Design review: a small helical binder against an archaeal AsnC/Lrp regulator

Target, a transcription regulator of the AsnC/Lrp ligand binding domain-containing family, from Archaea: MKKDESAIICQLRQNARISLTKMSRRTSIPISTIYEKLKSYQGTLVKKYTALIDFSAFGYTTKANLFLKFEREDKENVRNYLMKNPNVNSLYKVTNGYDYLVEGIFRNIKEVEEFLDNLEMKFNLRERQVYYIVDELRREEFLSDSDIASIIKVPAPQIQHCTR
Binder at the start, a minibinder of 72 residues: GLRRLLRRYARRARSPAAKRGRFALADSDLSDDDAIAGVLDLWFEAVLAGDDSAIEILEAFYAEYLEQRRRQ

Predicted starting complex, target first:
């Protein structure tokens, strides 16, 4: 990855709430170059800008990672259900014996039990493993440090323009 | 020149706040380079806010500015 691209990407991963003028000063990259790069990233390399939220401030103190396996005929309907479920913060299709990994955000353990009960009532849930998250120690730090990014020699991004 | 181009694009703003911000740049004592940097800062604010109409207008302005500058 080129030095300029690395600096811009690392800034975004640290904090995107920065003016292009300030980013230009920090990186010594001309503001017009930053503009062209960020414009090219929109809707492709950069999927969206969002905030990390402390959900415990809203009383949602329970985070759980749920590995779930369903009968084959249920998989598509389960995916659609999980995509719309308000407790599901992240949904991944996974390997090694499970169909989905769900990161769920709940008020308490009772709500986790209700979520699983609803799944079992609506679908043929074959297997489940529930991991309660005790502490969130580090999140969203990949490519946030330009020194580390240069050490692992991250390749230049391949940006798709259109089809999405 | 630049101030007239800025005012033309400021009139296309679809919100009073966007219109006010763009006219503030057009009417400022900033150098042309600093005014352009201000436009690009407004563009990124529009990107972060998901304001597609502002993004479109500001990108169109900058493209026209670059074309006018290239012809000089």
């Amino acid at each position: 990855m080129k030095k300029d691209e690395s600096a811009i990407i690392c800034q975004l991963r640290q904090n995107a709430r920065i003016s292009l003028t300030k980013m230009s000063r920090r990186t010594s990259i001309p503001i017009s170059t930053i503009y062209e790069k960020l414009k090219s990233y929109q809707g492709t390399l950069v999927k969206k800008y969002t905030a990390l939220i402390d959900f415990s401030a809203f009383g949602y103190t329970t985070k759980a990672n749920l590995f779930l396996k369903f009968e084959r005929e249920d998989k598509e309907n389960v995916r659609n259900y999980l995509m719309k479920n308000p407790n599901v913060n992240s949904l991944y299709k996974v390997t090694n014996g499970y169909d989905y990994l769900v990161e769920g955000i709940f008020r308490n353990i009772k709500e986790v039990e209700e979520f699983l009960d609803n799944l079992e009532m609506k679908f043929n849930l074959r297997e489940r493993q529930v991991y309660y998250i005790v502490d969130e120690l580090r999140r969203e730090e990949f490519l946030s440090d330009s020194d580390i990014a240069s050490i692992i020699k991250v390749p230049a991004p391949q940006i798709q323009h259109c089809t999405r | 020149g630049l101030r007239r181009l800025l005012r033309r694009y400021a009139r296309r703003a679809r919100s009073p706040a966007a219109k006010r911000g763009r006219f503030a740049l057009a009417d400022s004592d900033l150098s042309d380079d600093d005014a352009i940097a201000g436009v690009l800062d407004l563009w990124f604010e529009a990107v972060l806010a998901g304001d597609d109409s502002a993004i479109e207008i500001l990108e169109a302005f900058y493209a026209e500015y670059l074309e006018q500058r290239r012809r000089q």

The binder sits against a patch of the target built from helices and the loops beside them. The helical part supplies L12, L20, T21, I31, S32, Y35, E36, L38 and K39; the loops supply A16, R17, I18, S19, Q42 and Y49. The patch is largely greasy and aromatic, with positive charge at R17 and K39. The structures and binding effects described here are plausible, but all are computed predictions and none has been measured.

In the starting model, the binder's third helix did most of the work. L40 packed on the target's I31 and Y35, and W43 on L20, Y35, L38 and K39. D41 hydrogen-bonded to T21 and to the backbone of L20 and T21, while E45 paired its charge with R17. F44, V47 and L48 covered the neighbouring surface toward Y49. From the fourth helix, E59 lay against K39 and Y62 against Y35. Each trial below was made on the working design, meaning the best design so far.

Trial 1 made one change, V47→A. V47, on the binder's third helix, packed on the target's Q42 and Y49. The change was a predicted loss for binding, and a large one, so the starting design stayed the working design. The variant's placement was too uncertain to read new contacts from; the smaller side chain probably left Q42 and Y49 less well covered.

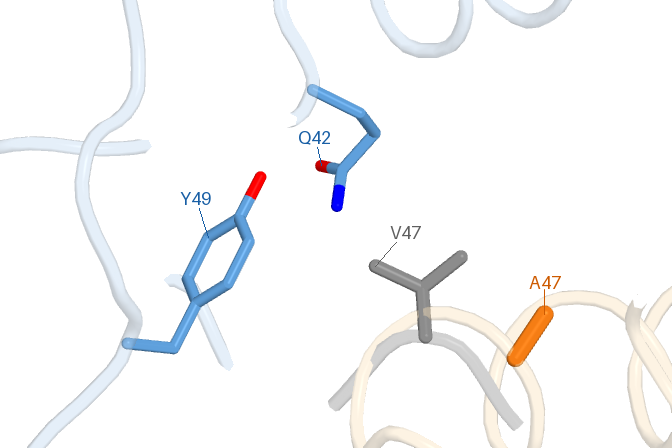
V47→A laid onto the earlier design's pose, near the target's Q42 and Y49, with the old side chain gray, the new one orange and the target's residues blue. The close-ups each come from a single predicted structure, whose polar contacts are dashed; the text counts only contacts that most of the models share.

Trial 2 changed F44→V. F44 packed on the target's L20, L38 and Y49. In the F44→V variant, the binder's predicted hold on the target was much weaker, and the change was dropped. No trustworthy pose came with it. Valine is smaller and has no aromatic ring, so it likely could not fill the space between those three residues.

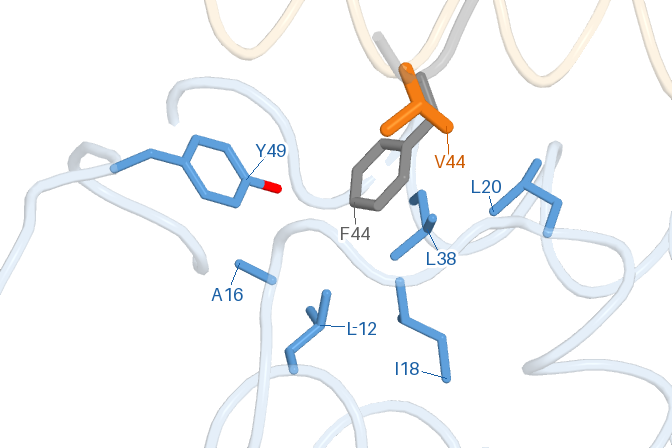
F44→V, with the target's L12, A16, I18, L20, L38 and Y49.

Trial 3 moved to the fourth helix with E59→V. E59 lay against the target's K39. E59→V on the target: a probable impairment, predicted to be large, and the working design was kept. The model could not settle the variant's contacts. The likely reason is charge, since valine offers nothing to a lysine that a glutamate can attract.

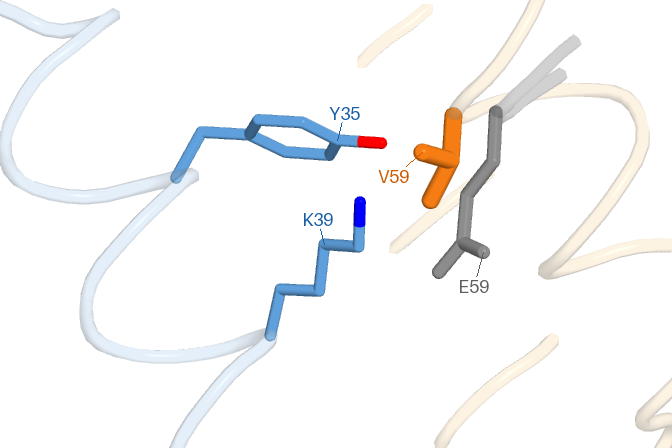
E59→V, with the target's Y35 and K39.

Trial 4 tested A37→V. A37, early in the third helix, only grazed the target's T21 and I31. Predicted binding of the target after A37→V deteriorated badly, and the alanine was retained. The variant's pose was unreliable, so its contacts are unknown; the extra bulk may have been too much for a spot where the helix already runs close to the target.

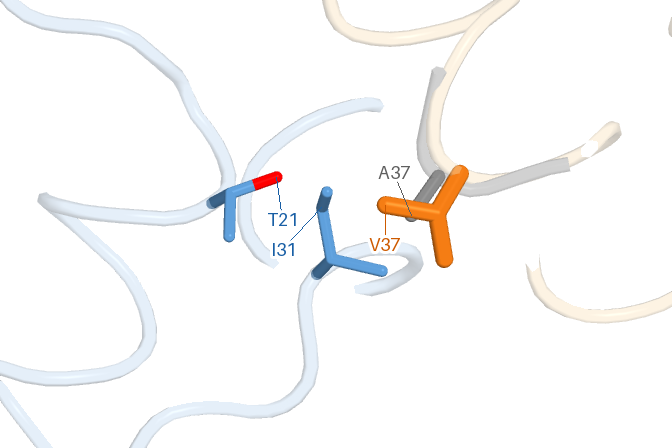
A37→V, with the target's T21 and I31.

Trial 5 combined D32→P, F44→H and V47→A. D32 had no steady contact with the target; F44 packed on L20, L38 and Y49, and V47 on Q42 and Y49. Together the changes were predicted to be binding-neutral, and they were not carried forward. H44 hydrogen-bonded to the backbone of the target's A16 and I18 and still packed on L20, while A47 made only faint contact with Q42 and Y49. The new polar contacts may have offset the lost packing, though the trial cannot separate the three changes.

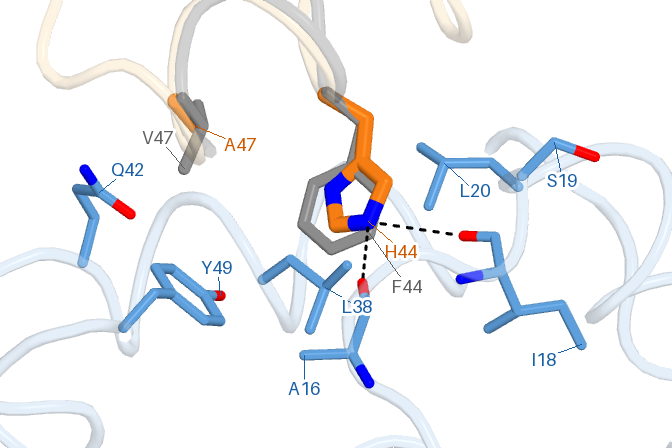
F44→H and V47→A, with the target's A16, I18, S19, L20, L38, Q42 and Y49.

Trial 6 changed D41→Q, E59→L and Y62→V together. D41 hydrogen-bonded to T21 and to the backbone of L20 and T21, E59 lay against K39, and Y62 packed on Y35. In this triple variant, the binder's hold on the target was predicted to be far weaker, and the working design stood. Its contacts could not be placed with confidence. Two negative charges and an aromatic ring went at once, so the blame cannot be divided.

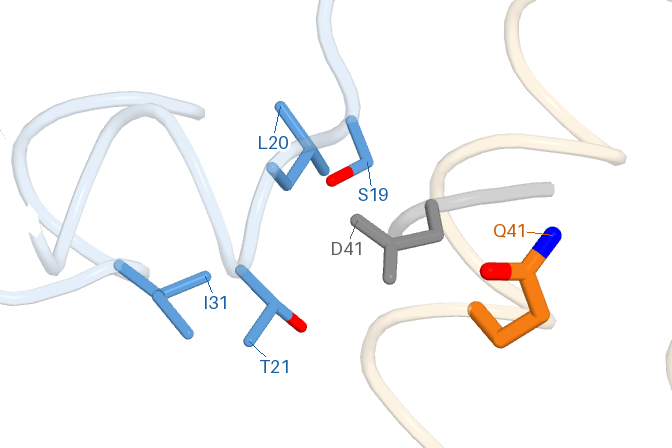
D41→Q, with the target's S19, L20, T21 and I31.

Trial 7 changed R14→D, in a binder loop with no steady contact with the target. R14→D on the target: a probable wash, by prediction, and the arginine stayed. D14 made no steady contact either. Even a full reversal of charge seems to matter little this far from the interface.

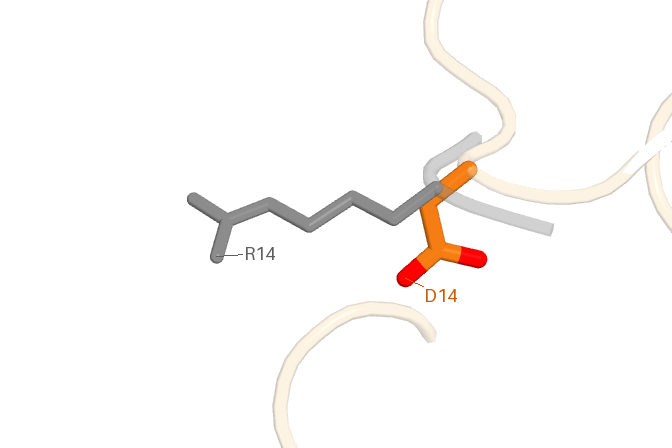
R14→D, with no target residue close enough to be drawn.

Trial 8 returned to the third helix with A37→L, where the alanine had only brushed T21 and I31. Predicted binding of the target after A37→L deteriorated sharply, and the change was set aside. This time the contacts were readable: L37 packed on the target's I31. Added greasy contact did not rescue the design, which suggests that bulk here costs more than it earns.

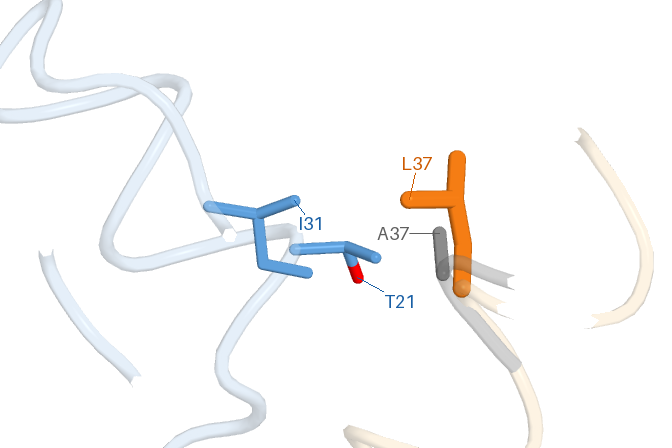
A37→L, with the target's T21 and I31.

Trial 9 made a subtler swap, E59→Q, at the residue resting on K39. The change was a predicted loss for binding, plain rather than large, and E59 was kept. Q59 still packed on K39. Glutamine is close to glutamate in size but carries no charge, so the missing attraction to the lysine is the likely cause.

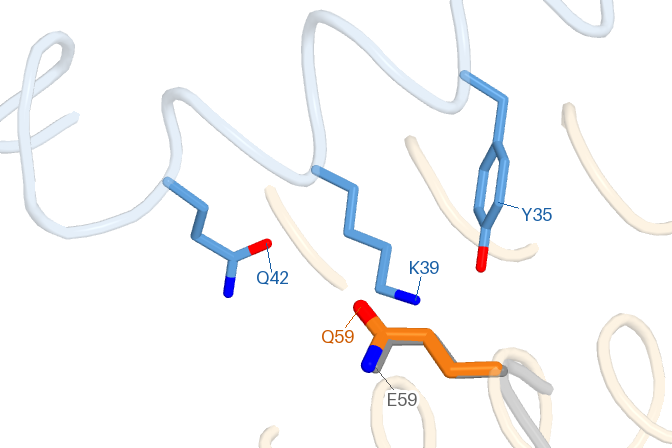
E59→Q, with the target's Y35, K39 and Q42.

Trial 10 combined F44→H, V47→A and A54→G. F44 packed on L20, L38 and Y49, V47 on Q42 and Y49, and A54 touched nothing on the target steadily. In this variant, the binder's hold on the target was predicted to be about unchanged, and the working design remained as it was. H44 again reached the backbone of A16 and I18 and packed on L20; A47 was only loosely in touch with Q42 and Y49, and G54 made no steady contact. As before, the histidine's polar contacts may have made up for lost packing.

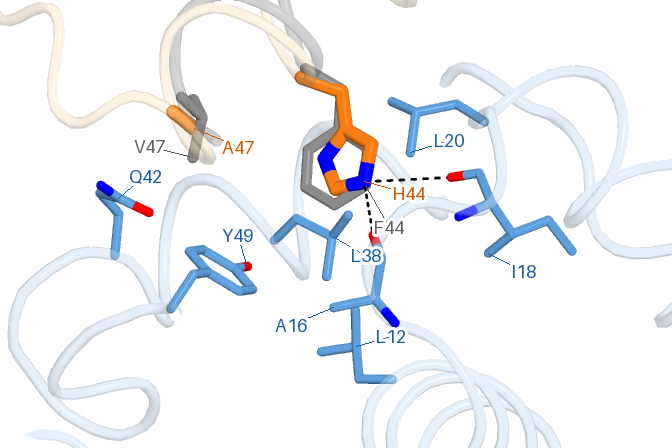
F44→H and V47→A, with the target's L12, A16, I18, L20, L38, Q42 and Y49.

Trial 11 changed Y62→M. Y62, on the fourth helix, packed on the target's Y35. Y62→M on the target: a probable impairment, with a large predicted effect, so the tyrosine stayed. No dependable pose was available. Methionine is greasy but not aromatic, and may be a poor partner for the target's tyrosine.

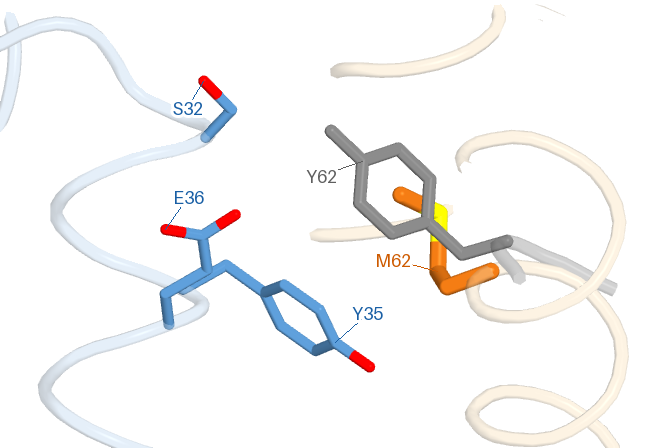
Y62→M, with the target's S32, Y35 and E36.

Trial 12 changed R22→L, on the binder's second helix, where the arginine had no steady contact with the target. Predicted binding of the target after R22→L improved plainly, and L22 was carried into the working design. The leucine made no steady contact either, so the interface does not explain the gain.

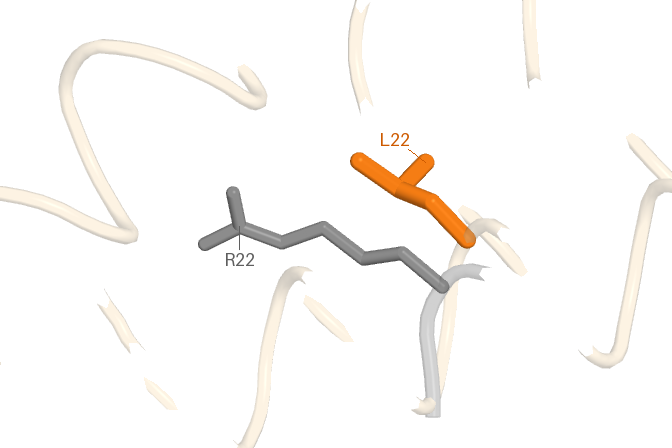
R22→L, with no target residue close enough to be drawn.

Trial 13 put F44→H, V47→R and E59→S onto the R22→L design. There, F44 packed on L20, L38 and Y49, V47 on Y49, and E59 both packed on K39 and formed a salt bridge with it. The combination was a predicted loss for binding, and a large one; none of it was kept. H44 made its usual contacts with A16, I18 and L20, R47 packed on Q42 instead of Y49, and S59 only skimmed Y35. The lost salt bridge and the charged residue at 47 are both suspects, and the trial cannot choose between them.

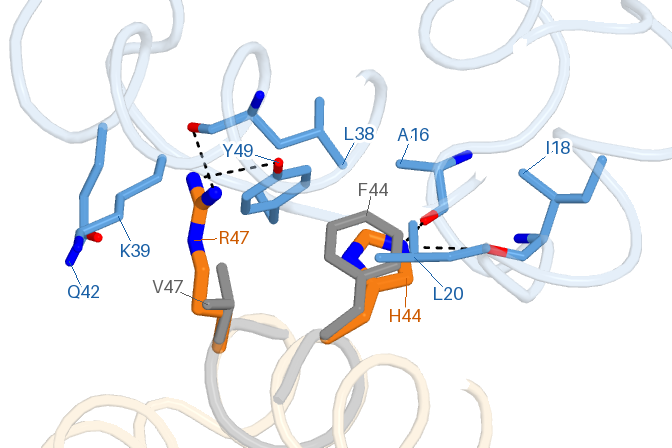
F44→H and V47→R, with the target's A16, I18, L20, L38, K39, Q42 and Y49.

Trial 14 repeated V47→A, now with L22 in place and V47 packed on Y49. In the V47→A variant, the binder's predicted hold on the target was weaker, and the valine stayed. A47 made only slight contact with Q42 and Y49, and W43 lost its packing on L20. Too small a side chain at 47 is again the likely reason.

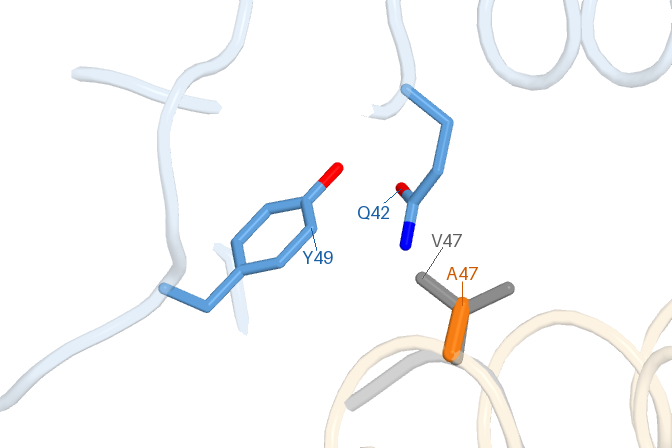
V47→A in the R22→L design, with the target's Q42 and Y49.

Trial 15 combined F44→Y, L48→F and Y62→N. F44 packed on L20, L38 and Y49, L48 on A16 and Y49, and Y62 on Y35. The three changes on the target: a probable impairment, predicted to be large, and the working design was unchanged. Y44 hydrogen-bonded to the backbone of A16 and packed on L20 and L38; F48 covered A16, R17 and Y49; N62 both packed on and hydrogen-bonded to Y35; and W43 gained Q42. The contacts look ample, so they do not explain the result.

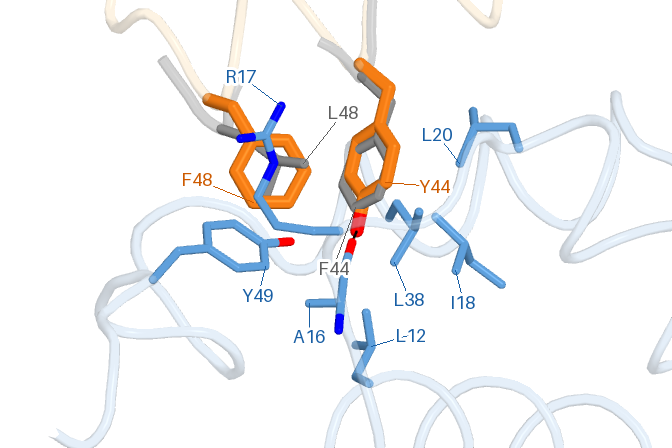
F44→Y and L48→F, with the target's L12, A16, R17, I18, L20, L38 and Y49.

Trial 16 changed I55→V, on the fourth helix and without steady contact with the target. Predicted binding of the target after I55→V remained comparable, and the isoleucine stayed for the time being. V55 made no steady contact either, and the two side chains are alike in shape and greasiness.

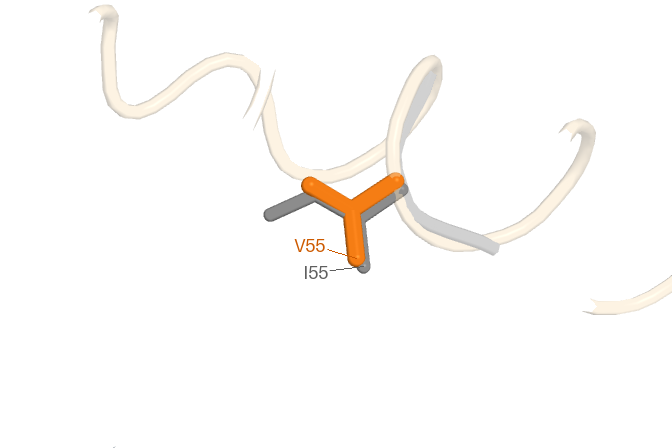
I55→V, with no target residue close enough to be drawn.

Trial 17 combined F44→H, L48→V and I55→V. F44 packed on L20, L38 and Y49, L48 on A16 and Y49, and I55 on nothing steady. Together they were a predicted gain for binding, a plain one, and all three joined L22 in the working design. H44 hydrogen-bonded to the backbone of A16 and I18 and packed on L20, V48 kept Y49, and V47 added Q42. The histidine's polar contacts may have helped, but F44→H and L48→V were never tested alone here.

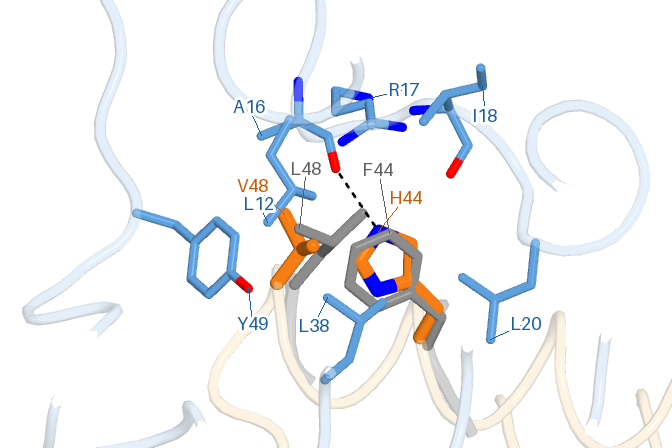
F44→H and L48→V, with the target's L12, A16, R17, I18, L20, L38 and Y49.

Trial 18 changed D41→E, W43→Y and E59→V. D41 hydrogen-bonded to T21 and to the backbone of L20 and T21, W43 packed on L20, Y35, L38 and K39, and E59 paired with K39. In this variant, the binder's hold on the target was predicted to be far weaker, and the working design was kept. The pose was too doubtful to yield contacts. Losing the charge at 59 probably contributed, but the other two changes may have as well.

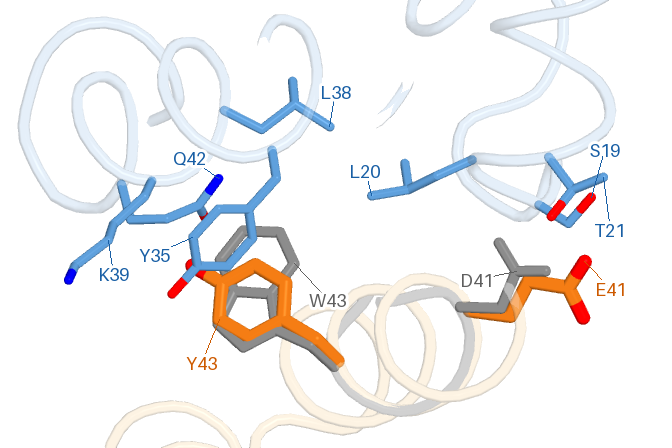
W43→Y and D41→E laid onto the earlier design's pose, with the target's S19, L20, T21, Y35, L38, K39 and Q42.

Trial 19 changed L40→Q, V48→I and Y62→L. L40 packed on I31 and Y35, V48 on Y49, and Y62 on Y35. The three changes on the target: a probable impairment, large by prediction, and none was adopted. The new contacts could not be resolved. A polar residue at 40 and the loss of the ring at 62 both plausibly hurt, in shares that remain unknown.

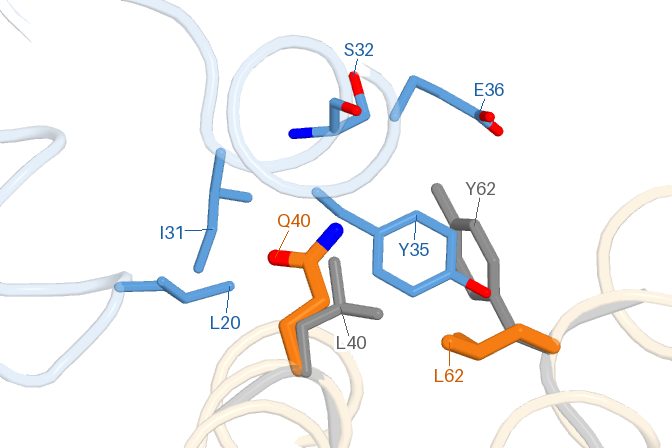
L40→Q and Y62→L laid onto the earlier design's pose, with the target's L20, I31, S32, Y35 and E36.

The best design overall is therefore the one from trial 17, carrying R22→L, F44→H, L48→V and I55→V. It is predicted to bind far better than the start, with a confidently modelled interface.

Final binder: GLRRLLRRYARRARSPAAKRGLFALADSDLSDDDAIAGVLDLWHEAVVAGDDSAVEILEAFYAEYLEQRRRQ

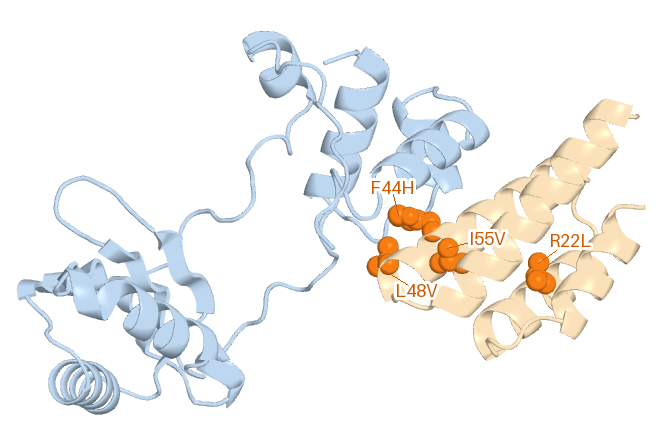
The whole final complex, target pale blue and binder pale orange, with the side chains that differ from the start as orange spheres.

For this target, the predictions favor a binder helix whose greasy and aromatic side chains cover I31, Y35, L20 and L38, flanked by acidic residues. L40 and W43 form the center of that surface; each was changed only once, in company, so keeping them is prudent rather than proven. D41 fits the same description: it holds T21 and the nearby backbone, and both combinations that replaced it fared badly.

The clearest lessons come from changes made alone. Position 59 wants a negative charge facing K39, since both glutamine and valine were predicted to weaken binding. Position 62 favors tyrosine against Y35: methionine cost a great deal, and every combination that removed the ring did too. Position 47 wants a mid-sized greasy residue against Q42 and Y49; alanine alone lost twice, though it was tolerated alongside F44→H. Position 37 should stay small, because valine and leucine were both predicted to be very harmful.

At 44, a plain valine is to be avoided. Histidine, which reaches the backbone of A16 and I18, appears in the best design, but was only ever tried with other changes. Valine at 48 has the same support and the same doubt. Away from the interface, R22→L shows that a change touching nothing on the target can still help in the predictions, for reasons the contacts leave open.